Side-chain swaps in a minibinder against a Fis family regulator

The target was a Fis family transcriptional regulator from Burkholderia sp. 8Y, possibly a single domain of the full protein.

Target sequence: MLLPLPIETASKMSLAIHIALAACRREGSGTAYQFNELLRVLYMTLFLQENGFGALPLELYARAEKNLNGCLSRGKQGDHWFIDAETAAVLEQVLRLHDEQLRRITNRDLTAARERLEGFIKSARVSPLPDEVRLAVLEVQANSRPS

Its site was mostly helical, with a nonpolar stretch formed by Leu15, Ala16, Ile19, Ala22 and Ala23. Around this lay polar and charged residues, including Glu8, Lys12, His18, Arg25, Arg26, Gln34, Glu92 and Asp99.

The starting minibinder, 94 residues long: SEEEEMERIMEEAAKLDLEQLLEVLSMLKDSKLLTEEILEKLVELMKKKVIEKGVTEDDKEFAKEVLEEVIEEMGEEMAEMAQEMAEFIINYNN

A model of the two together, with the target as the first chain:
């Protein structure tokens, strides 16, 4: 049986991402690097879940992705790496699962998820989520707005 | 909440070694999240790790680098705590 991550490694990774969330949810504190780390952890959590670690609904990941992409667009234009309270609450759910994953996975599990993330980043795909889930999330938000 | 954030930080930080605690301190400083309360608790953890495991010469050099940044960039109260911690680490006899 492969060994789990050293507890110090898992704890440092967990702290780094929770610090990134804390910084980005406060105006003036978040950086592009920290924002990118939140996006990376969103997808890492998804990939680890698909590998058997956790069971959050795909809709939750799609909502987080949509909201973070909106924040990313604003960040790139105005150098404001800020997330709103709704997005932060969704990310807190994701980060709770991610913390559980870090305590249970092996280095092999982590490496496999990282390789999958790198493959996605180098690809032409805009999302690792199924198009049906992504489109359903976009349609719900569009229908919720008065017009 | 801020209280929940601090509790999470301290729970996870208690599992770190000295080098990692210094890295976390630097992250909190750079992210503008370092407060007097958080620094006080991190210093307590660092003291415990130094007493438990001693320090290497590399640890002393890294501690000096990180804690000097706190001294230069933060307010007087945090600078005093960082100065005291740096002196403790640098002068520690293994």
């Amino acid at each position: 049986m492969l060994l789990p991550l050293p507890i110090e490694t898992a704890s440092k990774m967990s702290l780094a991402i929770h610090i990134a969330l804390a910084a980005c949810r406060r105006e003036g504190s978040g950086t592009a690097y920290q924002f990118n780390e939140l996006l990376r952890v969103l997808y890492m959590t998804l990939f680890l879940q698909e590998n058997g670690f956790g069971a959050l609904p795909l809709e939750l990941y799609a909502r987080a992705e949509k909201n973070l992409n909106g924040c990313l667009s604003r960040g790139k234009q105005g150098d404001h790496w800020f997330i709103d309270a709704e997005t932060a609450a969704v990310l807190e759910q994701v980060l709770r699962l991610h913390d559980e994953q870090l305590r249970r996975i092996t280095n092999r599990d982590l490496t496999a998820a990282r390789e999958r993330l790198e493959g996605f980043i180098k690809s032409a795909r805009v999302s690792p989520l199924p198009d049906e889930v992504r489109l359903a999330v976009l349609e719900v938000q569009a229908n919720s707005r008065p017009s | 909440s801020e209280e929940e954030e601090m509790e999470r930080i301290m729970e996870e930080a208690a599992k770190l070694d000295l080098e990692q605690l210094l890295e976390v301190l630097s992250m909190l400083k750079d992210s503008k999240l370092l407060t007097e309360e958080i620094l006080e608790k991190l210093v307590e953890l660092m003291k415990k790790k130094v007493i438990e495991k001693g320090v290497t010469e590399d640890d002393k050099e890294f501690a000096k680098e990180v804690l000097e940044e706190v001294i230069e960039e933060m307010g007087e109260e945090m600078a005093e705590m960082a100065q005291e911690m740096a002196e403790f680490i640098i002068n520690y006899n293994n």

The binder met the site mainly through its first two helices and their adjoining loops. Each candidate made one or more swaps in the binder and was compared with the best design so far. All structures and binding outcomes here were computed, and none was measured.

The first candidate combined Glu5Arg and Leu33Met, and the verdict was a predicted loss. In the binder's first helix, Glu5 had only grazed the target. Arg5 packed against target His18, Leu21 and Ala22 and formed a salt bridge with Glu92, but also brought positive charge near target Arg25. In the loop after the second helix, Met33 lacked the packing Leu33 had against target Arg26. Either drawback may have outweighed the new contacts.

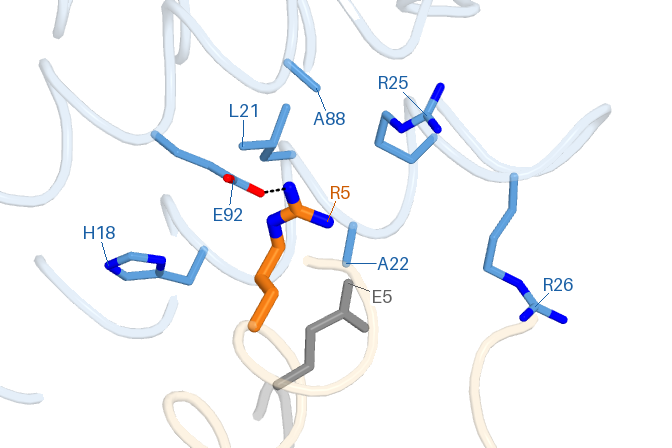
Glu5Arg near target His18, Arg25 and Glu92, with the old side chain gray, the new one orange and target residues blue. These views use one predicted model apiece and draw its polar contacts as dashes; only those that persist from model to model count as bonds in the text.

Where Ser31Asn was made, in the second helix, predicted affinity slipped. Asn31 kept the serine's hydrogen bond to target Gln34, added packing on target Ala23 and made a backbone hydrogen bond to target Ser29. These added contacts did not explain the loss.

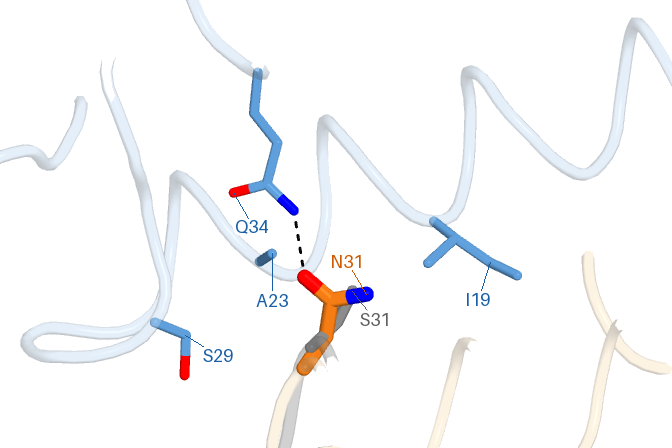
Ser31Asn beside target Ala23, Ser29 and Gln34.

When it came to Glu5Met, Leu16Val and Leu33Trp, modelled binding got worse. No reliable bound arrangement emerged. Leu16, in the loop between the first two helices, had rested on target Ser11, Lys12 and Leu15, and Leu33 on target Ala22, Ala23 and Arg26. Valine may have been too short or tryptophan too bulky.

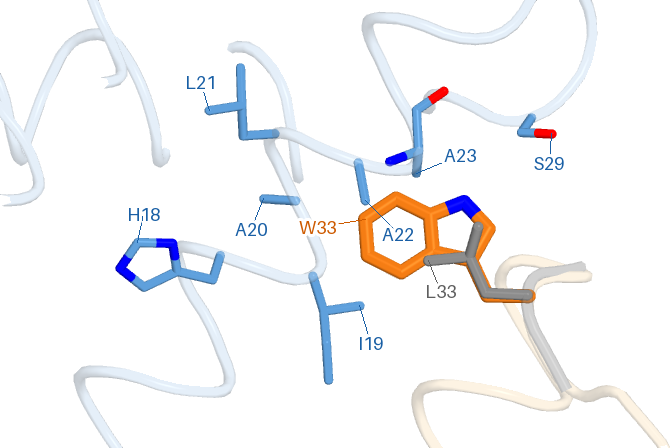
Leu33Trp, laid onto the earlier design's pose, near target Ile19, Ala22 and Ala23.

Glu2Thr, Glu5Arg and Leu16Met were flagged as a possible loss of predicted affinity. Again the binder's placement was uncertain. Both glutamates had lain at the fringe of the interface, near target Arg25 or Arg26, so replacing them may have weakened an attraction to that positive patch.

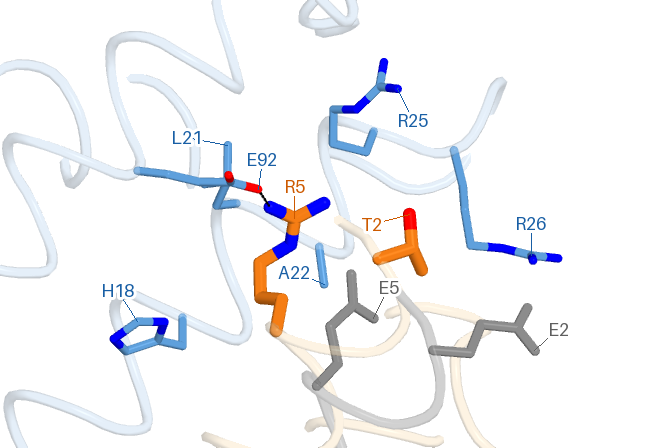
Glu5Arg and Glu2Thr near target Arg25, Arg26 and Glu92.

The set Glu12Lys, Glu23Lys and Val24Phe seemed to hurt predicted binding badly. The model could not settle on a complex. Binder Glu12 had hydrogen-bonded to target Ser11, and binder Glu23 had formed a salt bridge with target Lys12, which a lysine would be expected to repel. Phe24 also added bulk where valine had skimmed target Leu15 and Ile19.

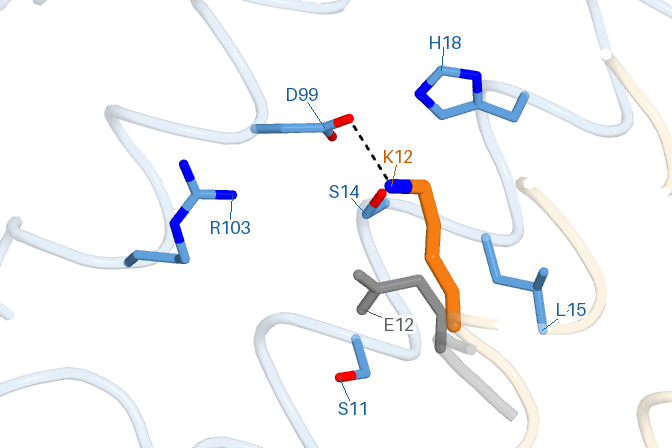
Glu12Lys near target Ser11, Leu15 and His18.

For Leu16Phe with Lys32Arg, the verdict was a computed loss. Phe16 still packed on target Ser11 and Leu15 but no longer on Lys12, and binder Lys15 lost touch with target Ile7. In the loop after the second helix, Arg32 simply repeated the lysine's hydrogen bond to the backbone of target Gly28. The rigid ring may have fitted less well than leucine.

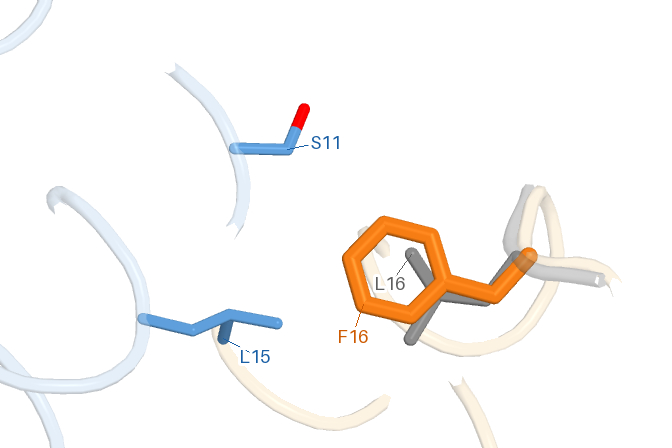
Leu16Phe beside target Ser11 and Leu15, with the old binder laid onto the new pose.

Where Glu12Ser, Leu16Tyr and Val24Ile were made together, predicted affinity fell sharply. Without a dependable pose, the new contacts could not be read. Serine offered less side chain to lay against target Leu15 than glutamate had, and tyrosine put another ring at binder position 16, but neither could be singled out.

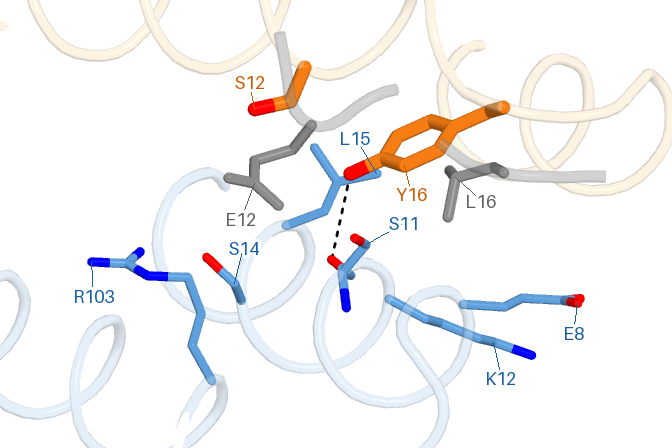
Leu16Tyr and Glu12Ser near target Ser11, Lys12 and Leu15.

With Glu12Leu, modelled binding got much better. Glutamate in this first-helix position had hydrogen-bonded to target Ser11 while lying against Leu15. Leucine gave up the bond and packed on target Ser14, Leu15 and His18. Binder Val24 also settled onto target Leu15, although binder Leu16 left it. Burying a charge is costly, so a nonpolar side chain probably suited this surface better. The candidate became the best design so far, and Leu12 was carried forward.

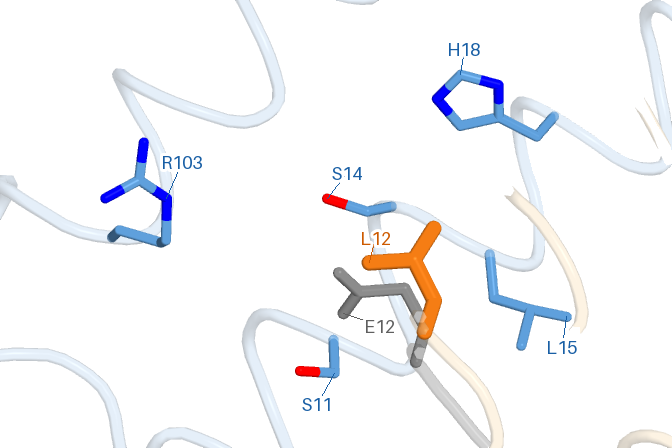
Glu12Leu against target Ser14, Leu15 and His18.

Glu5Leu, Ala13Glu and Leu33Pro raised a flag for a large predicted loss. No trustworthy pose was found. The swaps removed the salt bridge that binder Glu5 now made with target Arg26, put a charge near nonpolar target Leu15, and replaced the leucine covering target Ala22 and Ala23 with a short, backbone-constraining proline. Any of these could have contributed.

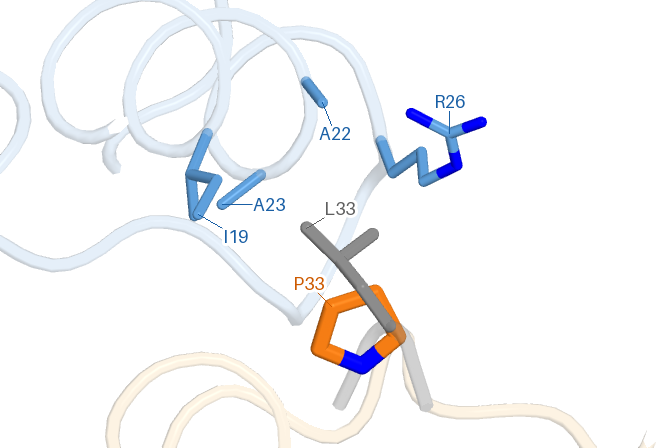
Leu33Pro, laid onto the earlier design's pose, near target Ala22, Ala23 and Arg26.

The pairing of Ser31Asn and Met74Glu appeared to hurt computed binding. Asn31 again held target Gln34 and packed on Ala23, while loop position 74 had no lasting target contact with either side chain. Binder Glu2 and Glu5 both lost their contacts with target Arg26, which may have mattered more than the added packing.

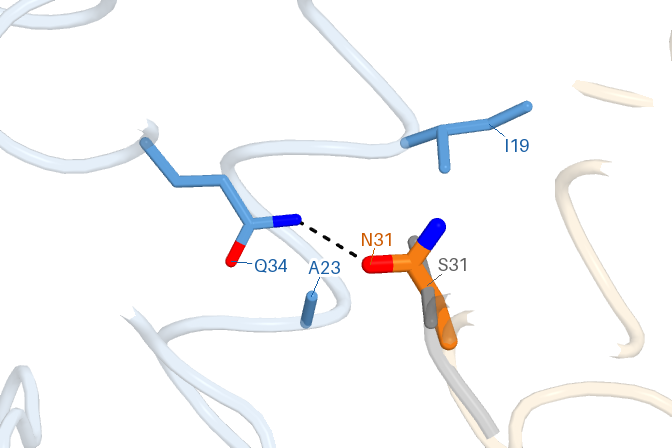
Ser31Asn beside target Ile19, Ala23 and Gln34.

On Arg8Lys with Leu16Gln, the verdict was a predicted loss. In the first helix, Lys8 kept the arginine's packing on target His18 and its salt bridge with Asp99, but no longer packed against that aspartate. Gln16 touched target Leu15 instead of Ser11 and Lys12, placing a polar group by a nonpolar one. The salt bridge from binder Glu5 to target Arg26 also went.

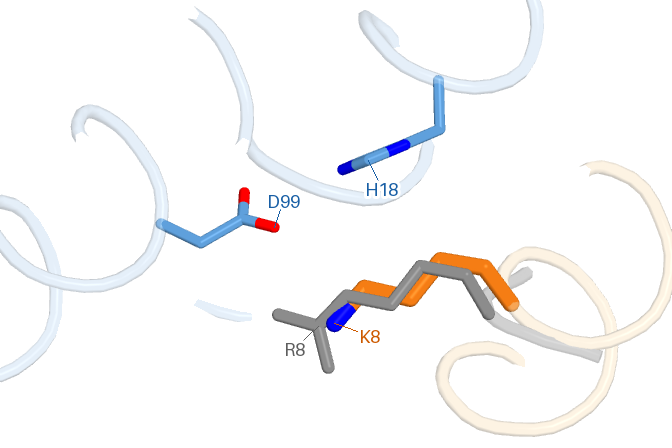
Arg8Lys beside target His18 and Asp99.

Where Gln20Gly and Phe62Lys were made, predicted affinity climbed. Gln20, in the second helix, had packed on target Glu8 and Lys12 and hydrogen-bonded to the Glu8 backbone, whereas glycine hardly reached Lys12. Position 62, in the fourth helix, stayed out of steady contact. Binder Leu16 returned to target Leu15, so losing the glutamine may have let the binder reseat, though an indirect effect of Lys62 was also possible. Both swaps were carried forward.

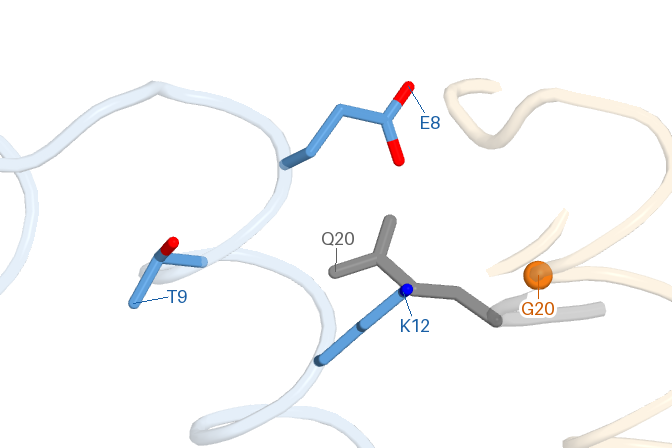
Gln20Gly near target Glu8, Thr9 and Lys12.

When it came to Leu12Met and Ser31Asp, modelled binding got much worse. Met12 touched the same target residues as leucine, and Asp31 kept the hydrogen bond to target Gln34. However, its charge now lay against nonpolar target Ile19 and Ala23, and binder Glu5 lost its salt bridge with target Arg25. Charge burial was a plausible cause, as was methionine's greater flexibility.

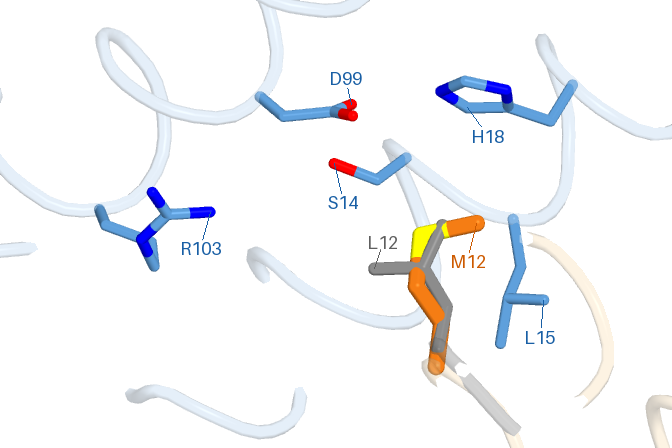
Leu12Met against target Ser14, Leu15 and His18.

Glu2Asp was flagged as likely to leave predicted affinity about the same. Near the binder's N-terminus, glutamate had only brushed target Arg25 and Arg26, while the shorter aspartate formed a salt bridge with Arg26. Binder Glu19 lost its bridge to target Lys12 and binder Val24 its packing on target Leu15, so gains and losses may have cancelled. The swap was not kept.

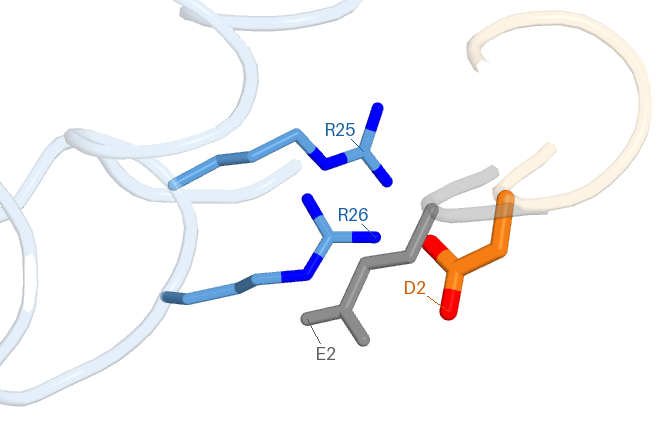
Glu2Asp near target Arg25 and Arg26.

The combination of Glu2Asp, Ser31Asn and Gln83Lys seemed to help predicted binding. Asp2 now bridged to target Arg25, binder Ser1 made a backbone hydrogen bond to target Glu92, and binder Glu5 traded target Arg25 for a hydrogen bond and packing with His18. Asn31 engaged target Ala23, Ser29 and Gln34, while position 83, in the fifth helix, made no steady contact. Alone, Asp2 had been neutral and Asn31 unfavorable in an earlier design, so the gain may have depended on context or on Lys83. All three were carried forward.

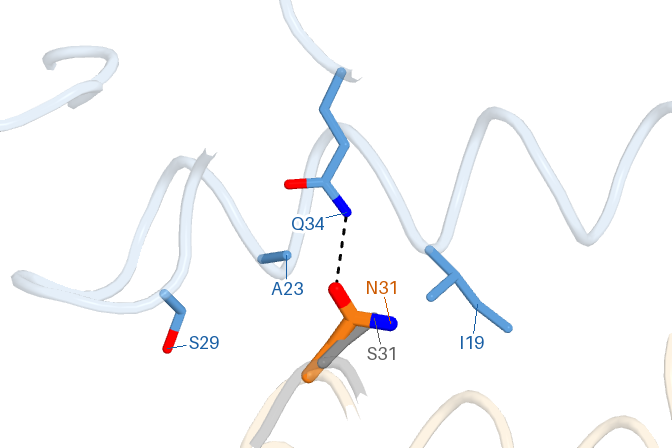
Ser31Asn with target Ile19, Ala23, Ser29 and Gln34.

For Asp2Asn, Leu28Val and Lys32Arg, the verdict was a computed loss. Uncharged Asn2 gave up the salt bridge with target Arg25, and the neighboring hydrogen bonds to target Glu92 and His18 disappeared. In the second helix, Val28 scarcely reached target Ile19, where leucine had packed. Arg32 bonded to the backbone of target Gly28 in place of the lysine's link to Arg26. Lost charge pairing and thinner packing were both plausible causes.

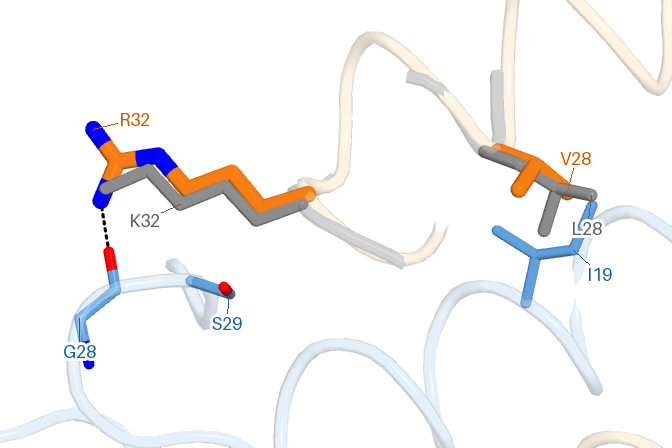
Lys32Arg and Leu28Val near target Ile19, Gly28 and Ser29.

The best design overall carried Glu2Asp, Glu12Leu, Gln20Gly, Ser31Asn, Phe62Lys and Gln83Lys. It had a confidently modelled interface and was predicted to bind far better than the start.

Final sequence: SDEEEMERIMELAAKLDLEGLLEVLSMLKDNKLLTEEILEKLVELMKKKVIEKGVTEDDKEKAKEVLEEVIEEMGEEMAEMAKEMAEFIINYNN

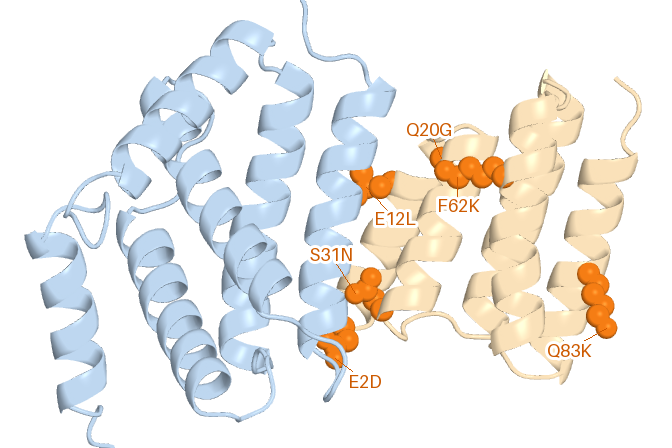
The final complex, with the target pale blue, the binder pale orange and side chains that differ from the start as orange spheres.

The predictions favored a nonpolar core over target Leu15 through Ala23, supplied by binder Ile9, Leu12, Leu16, Val24, Met27, Leu28 and Leu33. Leucine at position 12 had the clearest support, as the only swap to bring a gain alone. Every candidate that replaced leucine at 16, 28 or 33 fared worse, though always with other swaps present.

Around that core, the predictions favored binder Asp2 facing target Arg25, Glu5 on target His18, Arg8 facing target Asp99 and Glu23 facing target Lys12. Position 31 suited an uncharged hydrogen-bond partner for target Gln34, and the binder's position 20 could do without a side chain. With less certainty, they argued against putting charge on the nonpolar stretch, making the acidic positions 5 and 23 positive, or substituting aromatic rings for the core leucines.